Reshaping a nanobody against a bacterial glyoxalase

The target is a glyoxalase from an Oscillospiraceae bacterium.

Target sequence: MKLKSVLIVVKDIEKSRKFYHDLFGIDLVLDNDGNMILTEGLVLQDERIWKNFLGKDIVSKSNSCELYFEEQDIEAFIEKLERMYPNIEYVNRLMTHSWGQRVIRFYDLDGNLIEVGTPV

Starting nanobody, numbered sequentially along the chain: QVQLAESGGGLVQAGGSLRLSCAASGRDANVDIEGWFRQAPGKERDFVAGIDPRRGKRYYADSVKGRFTITRDNYKNTLYLQMDSLKPEDTAVYYCKGYELDSESGEYYDVWGQGTLVTVSS

Every structure and binding effect described here comes from computation, and none has been measured.

What happens when the binder takes two swaps, D to F at position 52 in CDR2 and E to G at position 107 in CDR3? D52 rests against target W99, and E107 forms a salt bridge with target R93.

Prediction: This candidate scores far below the starting design, which remains the baseline, meaning the best design so far. F52 still meets target W99, but G107 loses the salt bridge. Either swap could be responsible.

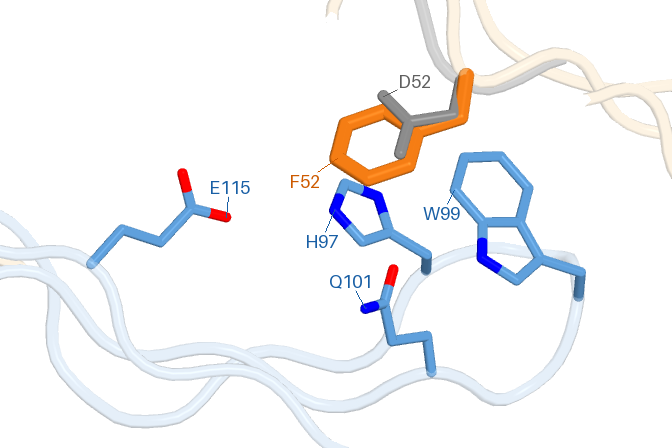
D to F at position 52, with the old side chain gray, the new one orange, and target H97, W99, Q101 and E115 blue. The close-ups each come from a single predicted structure, whose polar contacts are dashed; a bond that most other predictions lack is treated as absent in the text.

What about D to K at position 52 alone, reversing the binder's charge beside target W99?

Prediction: The modelled interaction gets much weaker, and D52 stays. K52 keeps the W99 contact and adds a hydrogen bond to target Q101 and a salt bridge to target E115. These gains do not explain the result. A long, positive side chain may sit poorly near the binder's own R54 and R55.

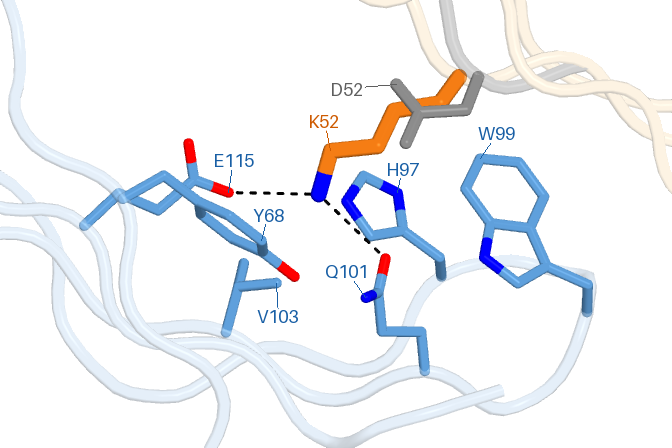
D to K at position 52, near target W99, Q101 and E115.

How does E to Y at position 34 in CDR1 fare? Binder E34 lies against target H97, S98 and W99, hydrogen bonding to H97 and to both the side chain and backbone of S98.

Prediction: The swap is expected to hurt badly and is dropped. The model cannot place this binder reliably, so its contacts are unknown. A bulky ring may not fit where the acid makes its polar contacts.

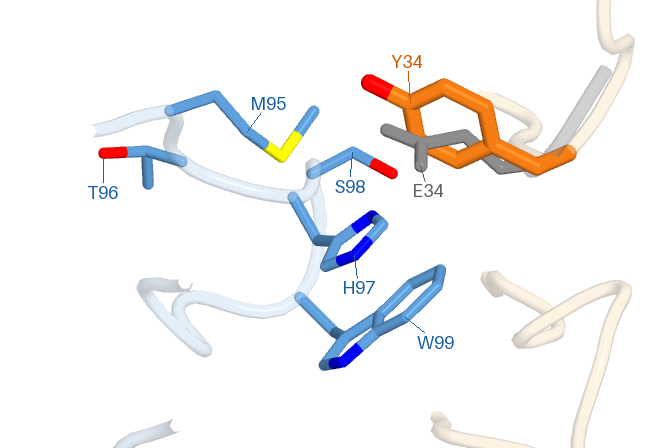
E to Y at position 34, with target H97, S98 and W99.

What follows from Y to Q at position 99 in CDR3? The ring of binder Y99 leans on target M95 and H97.

Prediction: The candidate scores about level with the baseline, which stands. Q99 keeps the M95 contact and loses H97, suggesting that the ring's contact with H97 contributes little.

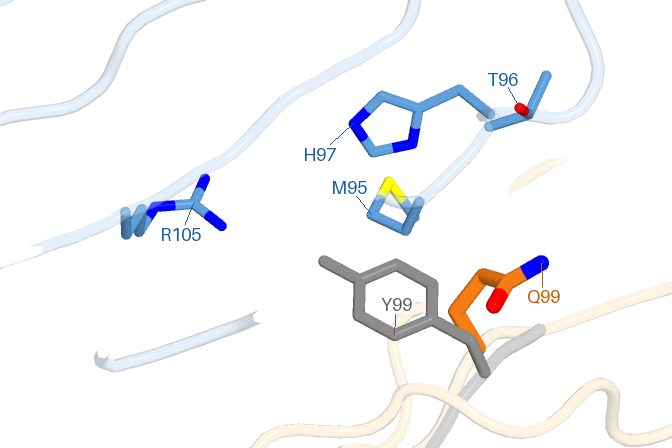
Y to Q at position 99, beside target M95, T96 and H97.

What if G to R at position 35 in CDR1 comes with R to K at position 54 in CDR2? Binder G35 just grazes target S98, while R54 sits near the similarly charged target R105.

Prediction: This is a far poorer predicted binder, and neither swap is kept. No dependable bound arrangement emerges. Arginine could crowd target S98 where glycine takes almost no room, but the swaps are not tested separately.

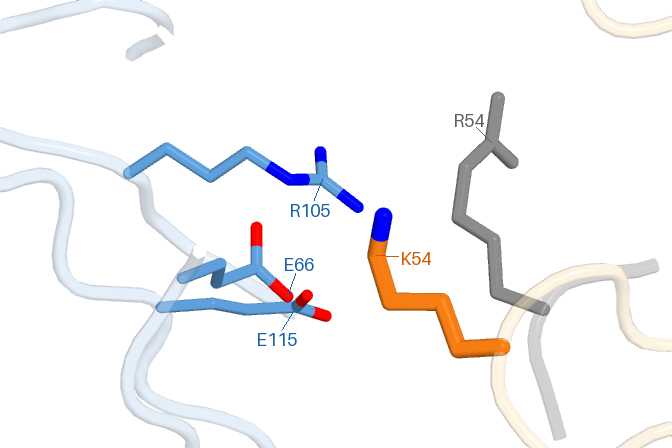
R to K at position 54, with target E66, R105 and E115.

What does E to D at position 34 do? It shortens the binder acid that bonds to target H97 and S98 and lies against W99.

Prediction: The modelled interface improves, and this candidate becomes the baseline. D34 still hydrogen bonds to H97 and S98 and touches W99. Binder Y99 also gains contact with target T96 and hydrogen bonds to the backbone of T96 and S98. The shorter acid probably lets this stretch of target settle more comfortably.

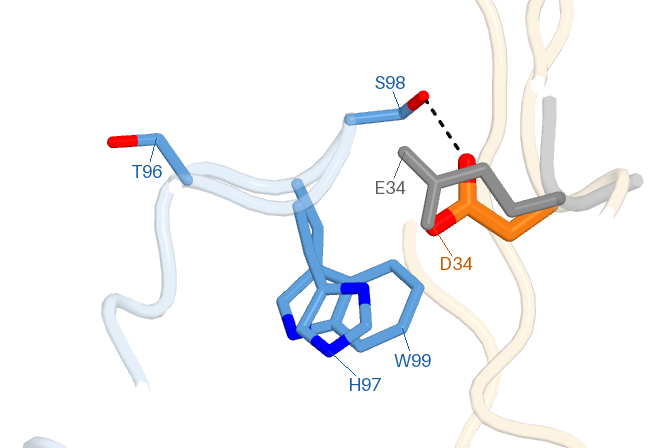
E to D at position 34, among target T96, H97, S98 and W99.

How does this baseline respond to D to R at position 52, where the binder's aspartate meets target W99?

Prediction: The modelled interface deteriorates sharply, so D52 is retained. R52 touches W99 and pairs with target E115, but also approaches the positive target R105. Binder R55 loses its own E115 salt bridge and its contact with target Y68. Extra bulk and positive charge appear to disturb an already well-occupied patch.

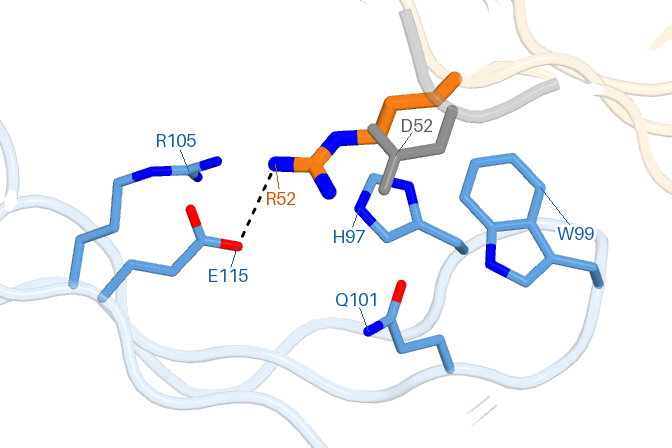
D to R at position 52, near target W99, R105 and E115.

What comes of D to P at position 34 together with Y to R at position 59 in CDR2? Binder D34 bonds to target H97 and S98, and Y59 covers target W99 and V120.

Prediction: The pair scores far below the baseline and is discarded. The binder's placement is too uncertain to read contacts from. Proline cannot reproduce the acid's hydrogen bonds, and arginine puts charge on a nonpolar patch, so either could be at fault.

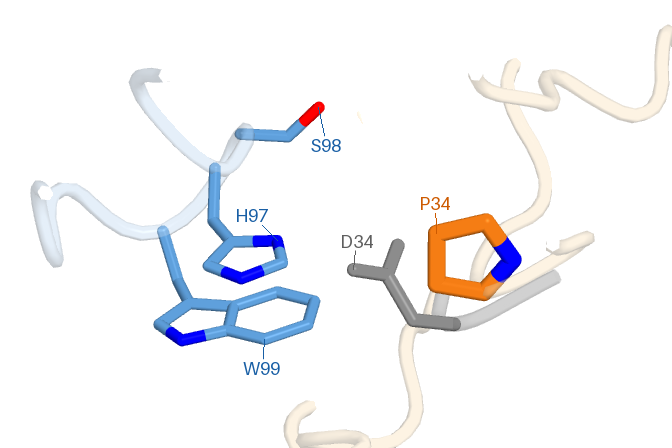
D to P at position 34, with target H97, S98 and W99.

How does D to K at position 52 fare now that the baseline carries D34? Binder D52 still lies against target W99.

Prediction: The candidate is again a much poorer predicted binder, and D52 remains. K52 keeps the W99 contact and forms a salt bridge with target E115, but comes close to the positive target R105. Elsewhere in the binder, R55 slips off target Y68, Y99 loses a hydrogen bond to target S98, and E107 no longer rests on target R93. As with arginine, a long, positive side chain here seems to cost more than its salt bridge returns.

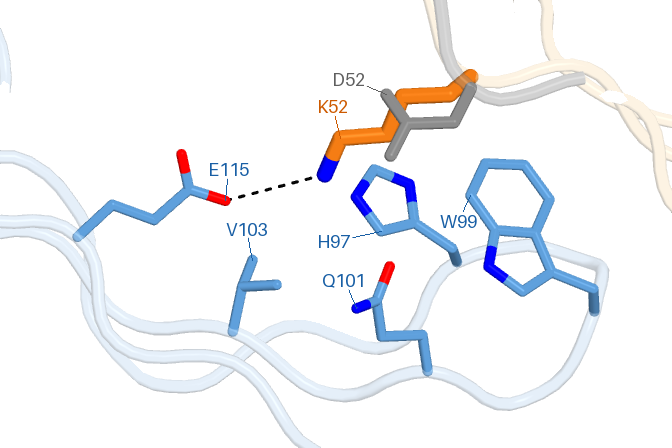
D to K at position 52, with target H97, W99, Q101, V103 and E115.

What is the effect of I to M at position 51 plus R to L at position 55, both in CDR2? Binder I51 only brushes target W99. R55 lies on target Y68 and, though near target R105, forms salt bridges with target E66 and E115.

Prediction: Together they are expected to hurt greatly, and the baseline holds. M51 remains marginal, while L55 makes no lasting contact. The lost salt bridges are the likelier cause, although that swap is not isolated.

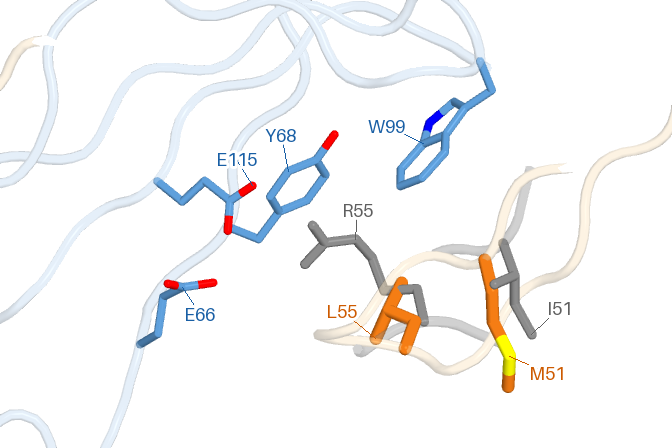
R to L at position 55 and I to M at position 51, with target E66, Y68, W99 and E115.

What happens with D to G at position 34 and Y to Q at position 99? Binder D34 bonds to target H97 and S98, while Y99 lies along target M95 to H97 and bonds to T96 and S98.

Prediction: The modelled interaction gets far weaker, and both swaps are left behind. G34 hardly reaches target S98 and W99, and Q99 keeps only M95. Since glutamine made little difference on the earlier baseline, removing the acid is the probable cause.

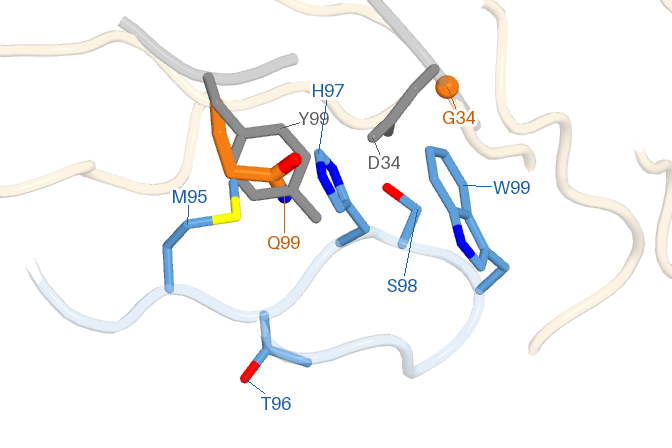
Y to Q at position 99 and D to G at position 34, along target M95 to W99.

How do four swaps fare together: N to G at position 30 in CDR1 and, in CDR3, S to L at position 105, G to A at position 106 and Y to K at position 109? Binder N30 and Y109 have no stable target contact. S105 skims target R93, and G106 shares a backbone hydrogen bond with it.

Prediction: The candidate is a better predicted binder, and all four swaps enter the baseline. A106 keeps the backbone bond and adds contact with target Y90, while the other three gain nothing visible. A methyl group against that ring is a plausible benefit, but the credit belongs to the set.

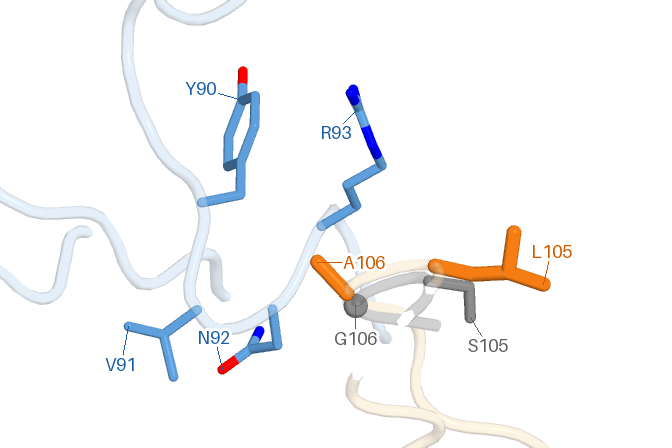
G to A at position 106 and S to L at position 105, beside target Y90 to R93.

What about Y to N at position 99? The binder's tyrosine contacts target M95, T96 and H97 and hydrogen bonds to T96 and S98.

Prediction: Modelled binding is essentially unchanged, and Y99 stays. N99 touches only target M95, so the tyrosine's wider network seems to matter less than its appearance suggests.

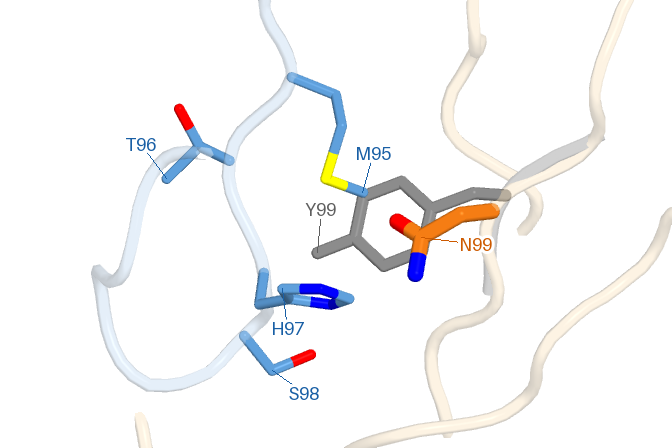
Y to N at position 99, with target M95, T96, H97 and S98.

What results from R to W at position 54 with Y to H at position 99? Binder R54 is near the positive target R105, and Y99 runs along target M95 to S98.

Prediction: The candidate roughly ties with the baseline and is not adopted. W54 makes glancing contact with target R105, H99 retains target M95, and binder D34 gains a bond to the backbone of target S98. Removing the like-charge pairing brings no evident benefit, unless the swaps offset each other.

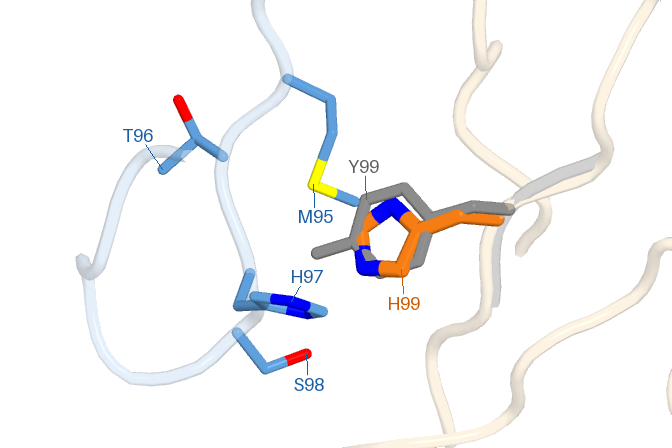
Y to H at position 99, alongside target M95 to S98.

How does S to E at position 103 in CDR3 turn out? Binder S103 has no regular partner on the target.

Prediction: The swap is expected neither to help nor to hurt, and S103 remains. E103 finds no partner either, so the added charge is probably too distant to matter.

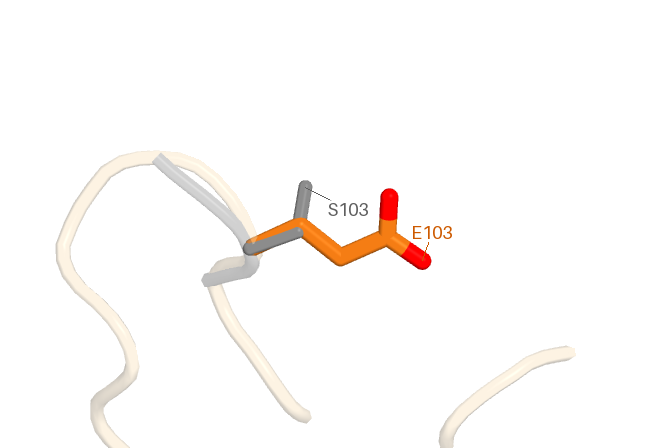
S to E at position 103, with no target residue near enough to draw.

What if the binder combines I to P at position 33, D to E at position 34, K to M at position 57 and E to D at position 107? I33 in CDR1 has no persistent contact, and D34 bonds to target H97 and S98. K57 in CDR2 grazes target V120, and E107 lies against target R93.

Prediction: The modelled interface deteriorates greatly, and none is carried forward. P33, M57 and D107 lack stable contacts. E34 recovers its original contacts, while binder Y99 loses its packing against target T96 and a bond to S98. The longer acid was less favorable before and proline may distort CDR1, but the blame cannot be apportioned.

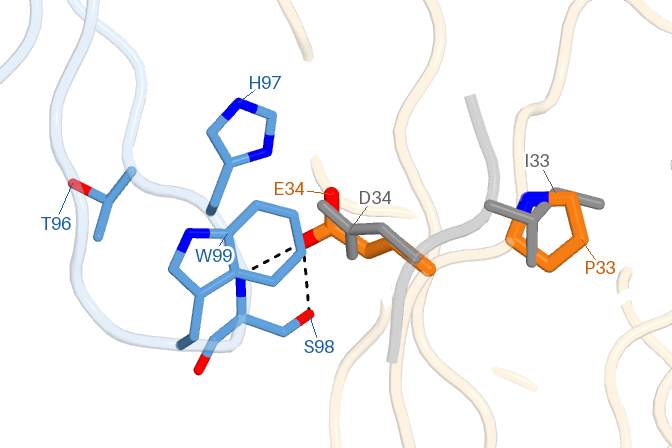
D to E at position 34 and I to P at position 33, near target T96 to W99.

What do P to F at position 53 and Y to F at position 59 do in CDR2? Binder P53 makes no sustained contact, and Y59 now rests only on target W99.

Prediction: The pair is expected to help and joins the baseline. F59 meets both W99 and V120 of the target, while F53 stays out of contact. Binder D34 gains a bond to the backbone of target S98, and binder R54 bonds to target H97. Dropping the hydroxyl may suit this nonpolar patch, or replacing proline may let the loop adjust.

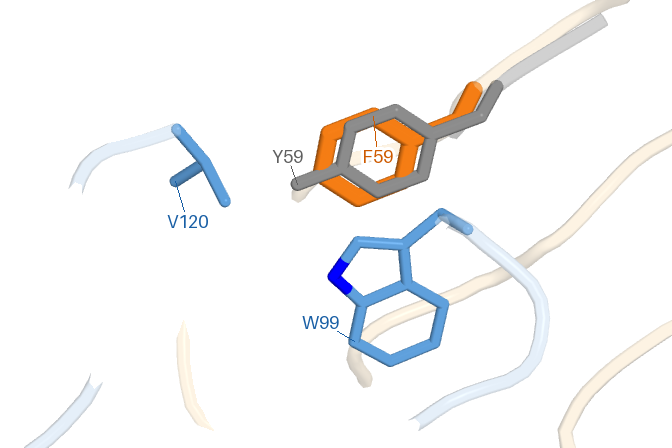
Y to F at position 59, with target W99 and V120.

What happens with G to I at position 50 in CDR2, where the binder's glycine lightly touches target W99?

Prediction: The candidate scores far below the baseline, so G50 stays. I50 presses against target S98 and W99, and binder R54 and R55 find new contacts. However, binder D34 loses its hold on target H97, W99 and the S98 backbone. The branched side chain probably pushes that segment out of place.

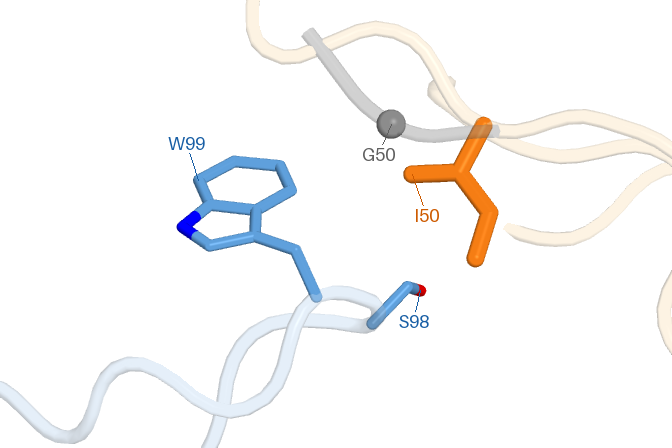
G to I at position 50, beside target S98 and W99.

The best design is therefore the baseline carrying G30, D34, F53, F59, L105, A106 and K109. It is a far better predicted binder than the start, and its interface is modelled with confidence.

Final sequence: QVQLAESGGGLVQAGGSLRLSCAASGRDAGVDIDGWFRQAPGKERDFVAGIDFRRGKRFYADSVKGRFTITRDNYKNTLYLQMDSLKPEDTAVYYCKGYELDSELAEYKDVWGQGTLVTVSS

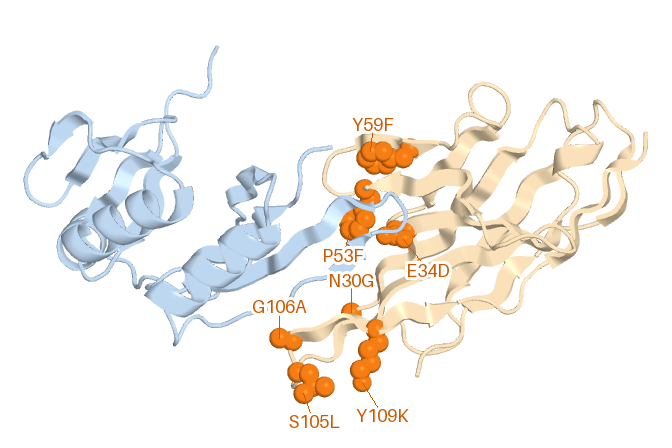
The whole final complex, with the target pale blue, the binder pale orange and the side chains that differ from the start as orange spheres.

The predictions favor a binder that cradles target H97, S98 and W99. That means a short acid at binder position 34, room at position 50, and aromatic rings around the segment, supplied by F59 and the untested framework residues F37 and F47. They also favor aspartate at position 52 and, on less direct evidence, arginine at 55 to reach target Y68 and E115. In CDR3, a small residue at 106 bonds to the backbone of target R93, with alanine also reaching target Y90. Binder positions 99 and 103 appear tolerant, although every variant at 99 keeps contact with target M95.

The predictions argue against bulk at binder positions 34 and 50, losing the acid at 34, and positive charge at 52, even when such swaps create new contacts.